Student: The target is a Tse2 ADP-ribosyltransferase toxin domain-containing protein from Cyanophyceae.

Target sequence: MPCLIKTCKACLLDRGMAEANGKPKVGRSARLLGVRLGIDIDIEEIPKDWLDDQGYLRPEAERKATATGEVVVIAVRSTKGMSTSLSIESLPAFRRPTAFGGMGRDPLLQIEDSKIGGVLEAVQDSATHVSIRPRVTMLLEKYETALANTQNDWERVS

Starting minibinder: MMTLKEFKKFTYKLMWYYEDNADEMSEEAKKALKRLIYEAGEYLKERGVDSEVIPDLKYFLKQN

Here is the predicted structure of the unmutated complex.
Amino acid sequence: MPCLIKTCKACLLDRGMAEANGKPKVGRSARLLGVRLGIDIDIEEIPKDWLDDQGYLRPEAERKATATGEVVVIAVRSTKGMSTSLSIESLPAFRRPTAFGGMGRDPLLQIEDSKIGGVLEAVQDSATHVSIRPRVTMLLEKYETALANTQNDWERVS
Amino acid sequence: MMTLKEFKKFTYKLMWYYEDNADEMSEEAKKALKRLIYEAGEYLKERGVDSEVIPDLKYFLKQN
Repeated sequence: MPCLIKTCKACLLDRGMAEANGKPKVGRSARLLGVRLGIDIDIEEIPKDWLDDQGYLRPEAERKATATGEVVVIAVRSTKGMSTSLSIESLPAFRRPTAFGGMGRDPLLQIEDSKIGGVLEAVQDSATHVSIRPRVTMLLEKYETALANTQNDWERVS
Repeated sequence: MMTLKEFKKFTYKLMWYYEDNADEMSEEAKKALKRLIYEAGEYLKERGVDSEVIPDLKYFLKQN
């Protein structure tokens, strides 16, 4: 039956990321603060007029393409997002830094899950995995900016 | 000749190569490289190399 995964309070989320000055570098990579398009996050190209002025998808009945046909990219709300782990020990060895007995290329960065909010949602989808997802489907750049805005909330621990 | 330890490291390097380059690869190239990584993992499994390789491979293939 469904597990009560989302009840972990004051959890630290772990991610191996390239860093500068103790903070993660931003970018579209499994090694950065961000997501690989079409791999880590589902995306679609849609007419711009399908989005409201906040970058959210309009209800289907209100979606009409304009004569201009301008296209934008959205991050689709799904089961995908930016991957993190609830503990250092649960990181797979190829992501866990050598300082913690792994084979990982990058230092380990941590963030308090309480820092994930606004348009982002931290969703625990296994015993050890937390996905940082768009709370709803939105303009891709809105989701990416929200991830990047957490940059200063991460702390290097390795 | 590559030792089993060296081949294990090489297998991890293939996984990281895939992660670094997948967004620039054709679907056929991605499929071929994932197949190669899978086969490298099976080779290591058959030789009893380090039990954590298999969980890491499963995680990698699930994420990619």

Tutor: All structures and binding outcomes here are predicted by computation, not measured.

Student: Up, down or flat: how does Asn64His in the binder affect predicted binding?

Tutor: Roughly flat. The binder's terminal Asn64 hydrogen-bonds to target Arg36, which histidine only grazes. That bond seems dispensable, and the starting design remains the parent sequence.

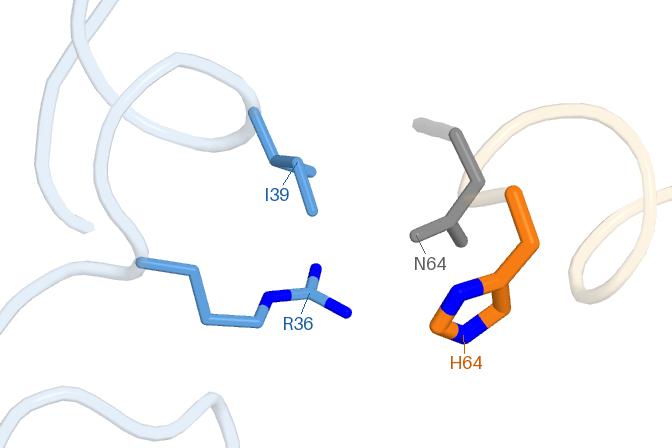
Asn64His near target Arg36 and Ile39, with the old side chain gray, the new one orange and target residues blue. Here and below, any dashes link polar atoms that lie close in one sampled model; the discussion ignores those that don't recur across predictions.

Student: Would the Glu19Arg variant lose grip on the target?

Tutor: Yes, its predicted grip loosens sharply, and no reliable binding mode emerges. Glu19, on the binder's first helix, forms a salt bridge with target Arg95, so arginine probably turns attraction into repulsion. Glu19 stays.

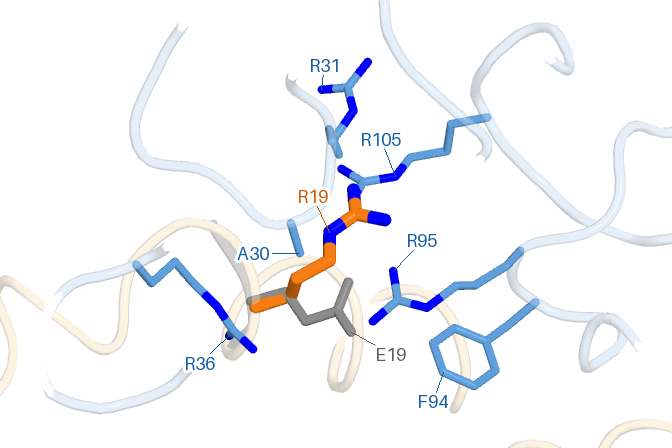
Glu19Arg overlaid on the parent's pose, near target Arg36, Phe94, Arg95 and Arg105.

Student: How does Asp23Glu/Gln63Tyr change binding?

Tutor: It greatly boosts predicted binding and becomes the parent sequence. Asp23 has no lasting contact, while the longer glutamate reaches target Arg36 and the Leu37 backbone. On the third helix, tyrosine trades Gln63's hydrogen bond to target Ser83 for bonds to Asp125 and His129, also resting against His129. Either mutation could drive the gain.

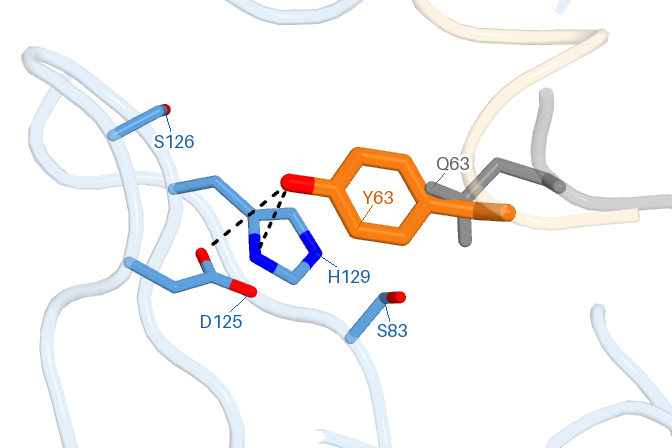
Gln63Tyr among target Ser83, Asp125 and His129.

Student: Up, down or flat for Asp56Ser?

Tutor: Far down in the prediction, with no dependable placement. Asp56, on the third helix, lies against target Pro92 and hydrogen-bonds to the Ala93 backbone. The shorter, uncharged serine may anchor that loop poorly, so Asp56 stays.

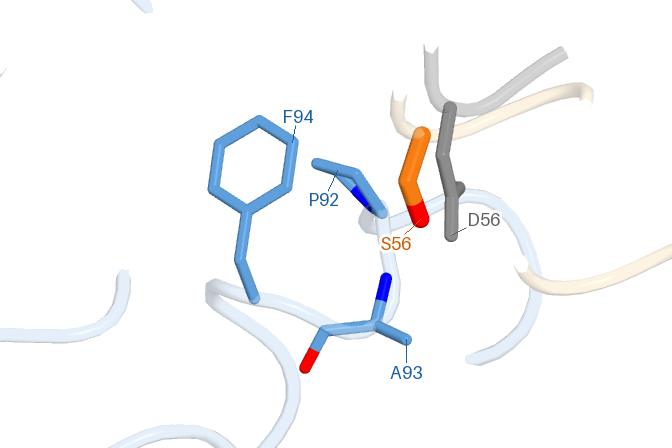
Asp56Ser overlaid on the parent's pose, beside target Pro92, Ala93 and Phe94.

Student: Would Asp56Ser/Leu61Phe lose grip?

Tutor: Yes, the modelled grip loosens greatly, and the pair is dropped. Serine bonds to the backbone of target Ala93 and Phe94 but misses Pro92, and binder Glu52 loses a salt bridge with target Arg96. Neither residue at 61 engages the target. Backbone bonds alone apparently cannot replace aspartate.

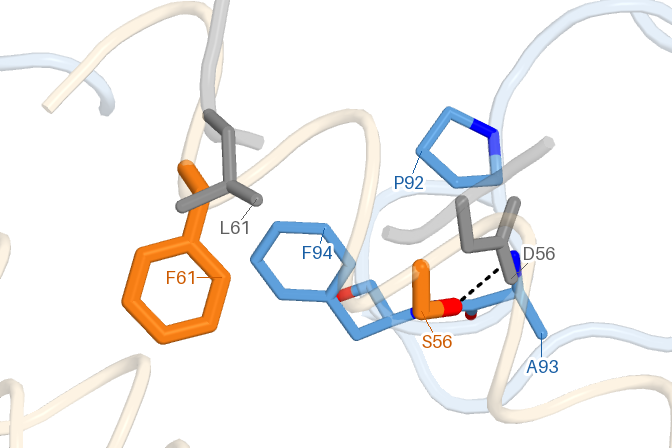
Asp56Ser/Leu61Phe, with target Pro92, Ala93 and Phe94.

Student: What does Trp16Glu/Tyr63Leu do to binding?

Tutor: It erodes predicted binding, so neither mutation is kept. On the first helix, glutamate forms a salt bridge with target Arg105 but gives up tryptophan's contacts with Met103 and the Phe94 backbone. Leucine cannot make tyrosine's hydrogen bonds to target Asp125 and His129. Either loss could matter.

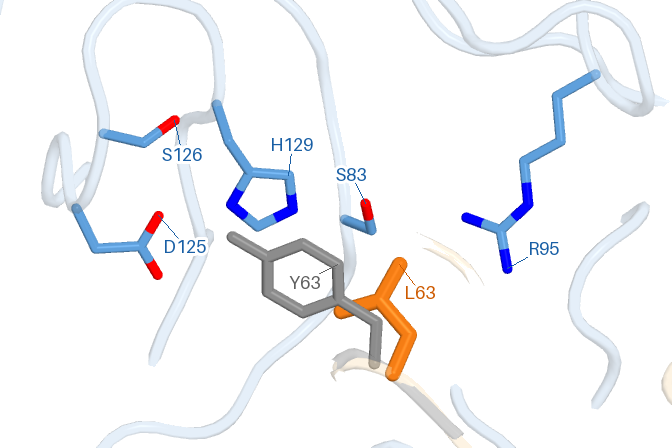
Tyr63Leu near target Ser83, Arg95, Asp125 and His129.

Student: Is Glu23Arg/Lys62Pro up, down or flat?

Tutor: Steeply down, as modelled, and discarded. Arginine loses Glu23's hold on target Arg36 and Leu37, plausibly through charge repulsion. Lys62 only skims target Asp125 and Ser126, but proline, which makes no lasting contact, could distort the third helix. The effects cannot be separated.

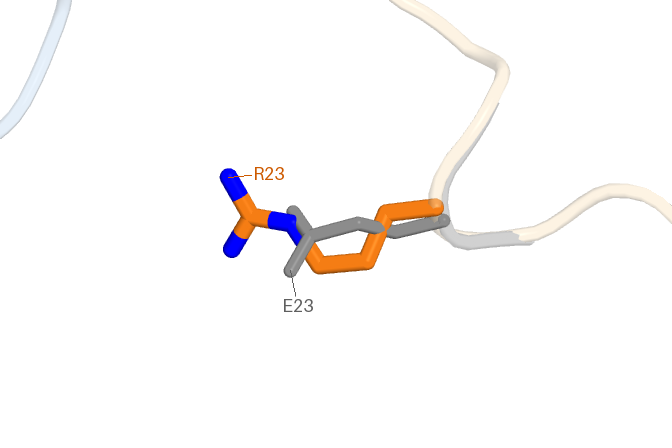
Glu23Arg with the parent overlaid on the new pose, and no target residue near enough to draw.

Student: Would Asp20Val/Phe60Leu lose grip?

Tutor: Yes, its predicted grip loosens, so the parent sequence stands. Valine removes the first helix's salt bridge from Asp20 to target Arg105. On the third helix, leucine still touches target Phe94 but lacks an aromatic ring. Both are plausible costs.

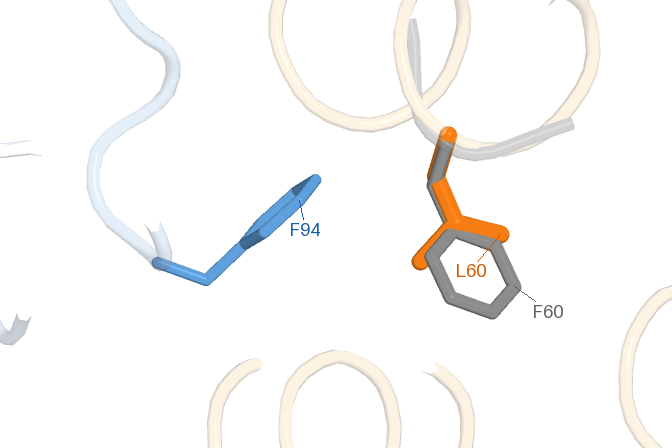
Phe60Leu beside target Phe94.

Student: How does Met15Val change binding?

Tutor: It boosts predicted binding and joins the parent sequence. Both side chains lean on target Phe94 from the first helix, and binder Trp16 now nestles against that residue too. The compact valine may leave its neighbour room to settle.

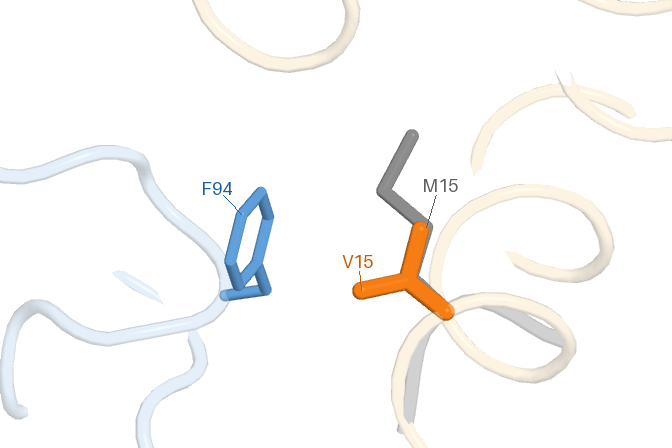
Met15Val beside target Phe94.

Student: Up, down or flat for Tyr59His/Tyr63Leu?

Tutor: Down in the prediction, so both tyrosines stay. Histidine keeps Tyr59's contacts with target Pro92 and Phe94 but not His129, and leucine loses the bonds to Asp125 and His129. The third helix's hold on His129 probably matters, though neither mutation is isolated.

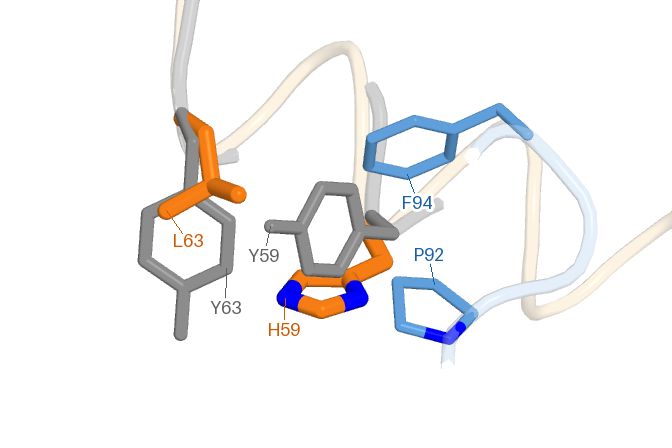
Tyr59His/Tyr63Leu with the parent overlaid on the new pose, near target Pro92 and Phe94.

Student: With Val15 in place, would Asp56Ser lose grip?

Tutor: Yes, the predicted grip loosens drastically, leaving no trustworthy complex. Aspartate, which here touches target Pro92 and Phe94 and bonds to the Ala93 backbone, is retained.

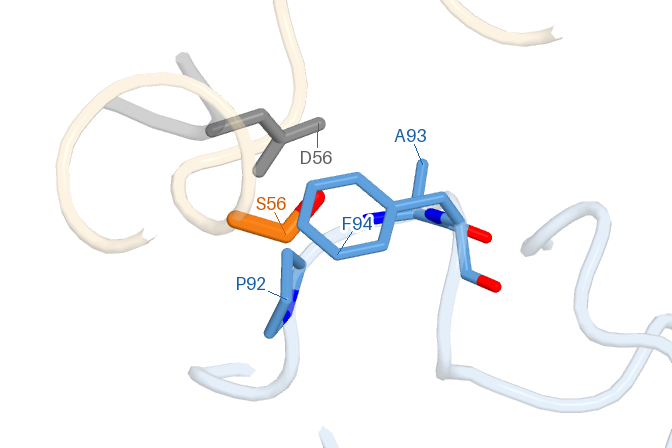
Asp56Ser overlaid on the Val15 parent's pose, by target Pro92, Ala93 and Phe94.

Student: What does Glu52Asp do to binding?

Tutor: It leaves predicted binding about as is, and is not adopted. The shorter aspartate loses the third helix's salt bridge to target Arg96, which therefore seems to contribute little.

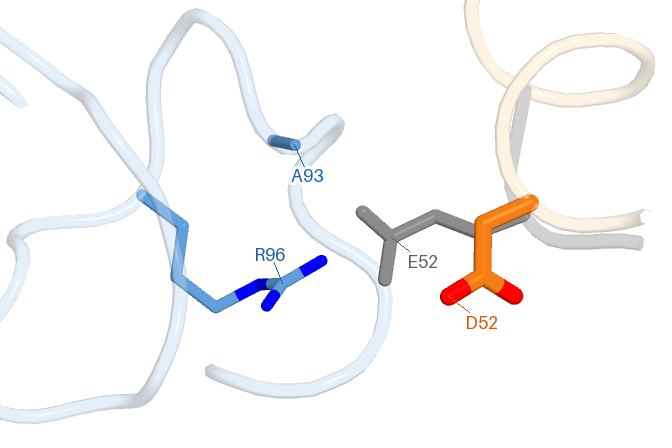
Glu52Asp near target Ala93 and Arg96.

Student: Is Lys9Glu up, down or flat?

Tutor: Essentially flat, as computed, so Lys9 stays. It merely brushes target Met103 from the first helix, and glutamate finds no steady partner. Charge seems unimportant this far out.

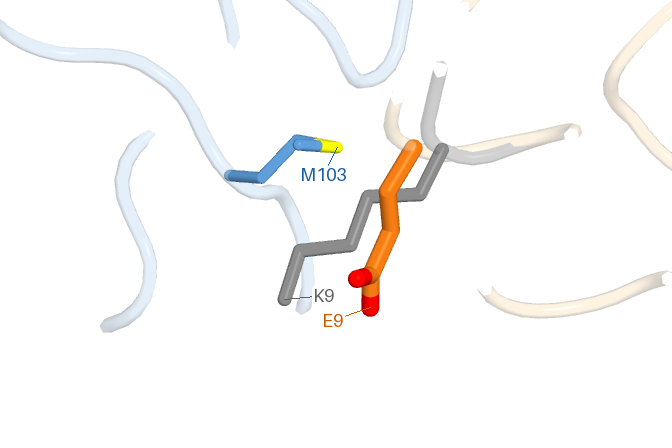
Lys9Glu near target Met103.

Student: Would Trp16Leu/Tyr59Phe lose grip?

Tutor: No, its predicted grip tightens, making it the parent sequence. Leucine keeps contact with target Phe94 and Met103, while giving up Arg105 and the Phe94 backbone bond. Phenylalanine keeps tyrosine's partners and adds target Arg95. Binder Glu19 also gains a salt bridge with target Arg36.

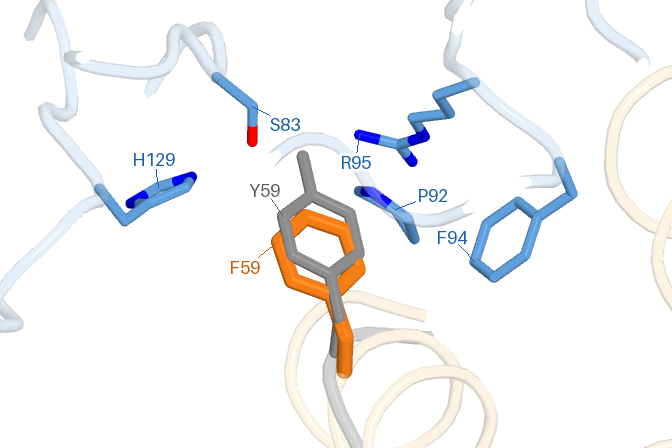
Tyr59Phe among target Pro92, Phe94, Arg95 and His129.

Student: How does Leu16Trp change binding?

Tutor: It erodes predicted binding, so Leu16 stays. Tryptophan regains its old contacts, but binder Glu19 loses target Arg36 and binder Phe59 loses target Arg95. This isolates a benefit of leucine, perhaps because a smaller hydrophobic side chain lets the other residues seat better.

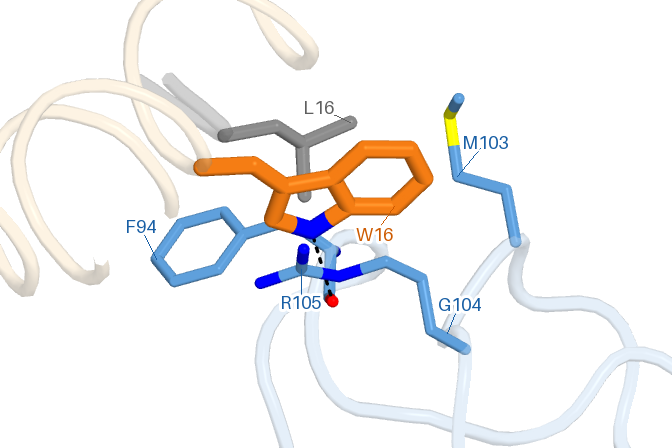
Leu16Trp beside target Phe94, Met103 and Arg105.

Student: Up, down or flat for Asp56Ser/Phe59Tyr?

Tutor: Far down in the prediction, without a credible pose, and discarded. Both positions face target Pro92 and Phe94. Earlier parents accommodate Tyr59, so serine is the likelier cause.

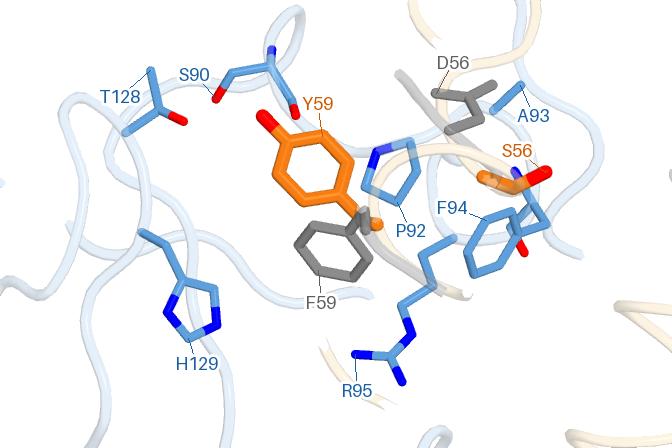
Asp56Ser/Phe59Tyr overlaid on the parent's pose, near target Pro92, Phe94, Arg95 and His129.

Student: Would Glu52Asp/Asp56Ser lose grip?

Tutor: Yes, the modelled grip loosens severely, with no convincing placement, and the parent sequence stands. These positions hold target Arg96 and the Pro92 to Phe94 stretch, respectively. Glu52Asp alone changes little, which again points to serine.

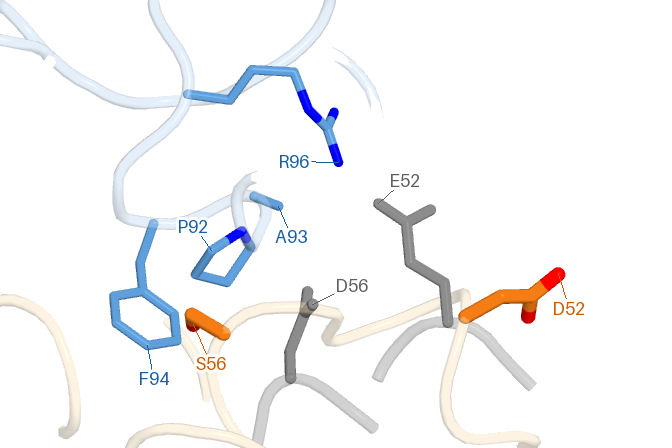
Glu52Asp/Asp56Ser overlaid on the parent's pose, near target Pro92, Ala93, Phe94 and Arg96.

Student: Which design comes out best?

Tutor: The one carrying Met15Val/Trp16Leu/Asp23Glu/Tyr59Phe/Gln63Tyr, which has a confidently modelled interface and is predicted to bind far better than the start.

Its sequence is: MMTLKEFKKFTYKLVLYYEDNAEEMSEEAKKALKRLIYEAGEYLKERGVDSEVIPDLKFFLKYN

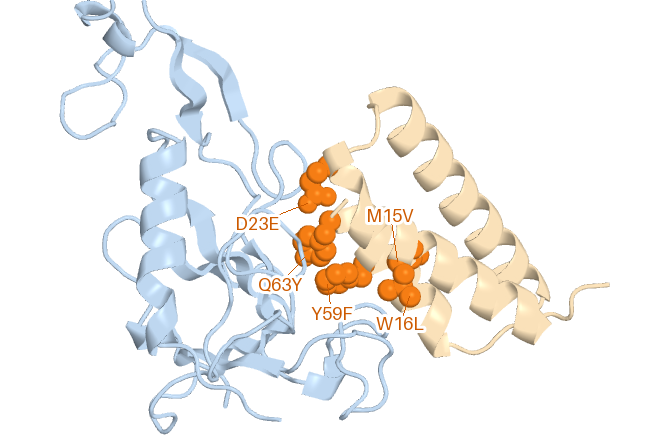
The final complex, with the target pale blue, the binder pale orange and side chains that differ from the start as orange spheres.

Student: What does this target want from a binder?

Tutor: The predictions favor hydrophobic side chains around the target's loop residue Phe94: aromatic Tyr12, Phe59 and Phe60, with smaller Val15 and Leu16. They favor Asp56 against the target's Pro92 to Phe94 stretch, and Tyr63 bonding to target Asp125 and His129. They also favor acidic side chains facing the target's arginines: Glu19 for Arg36 and Arg95, Asp20 for Arg105, and Glu23 for Arg36. Support for binder positions 20, 23, 59, 60 and 63 comes from paired mutations, and Tyr12 is never varied.

Binder positions 9, 52 and 64 appear tolerant. The predictions argue most clearly against serine at 56 and arginine at 19, also against tryptophan at 16, and more tentatively against arginine at 23, proline at 62 and leucine at 63.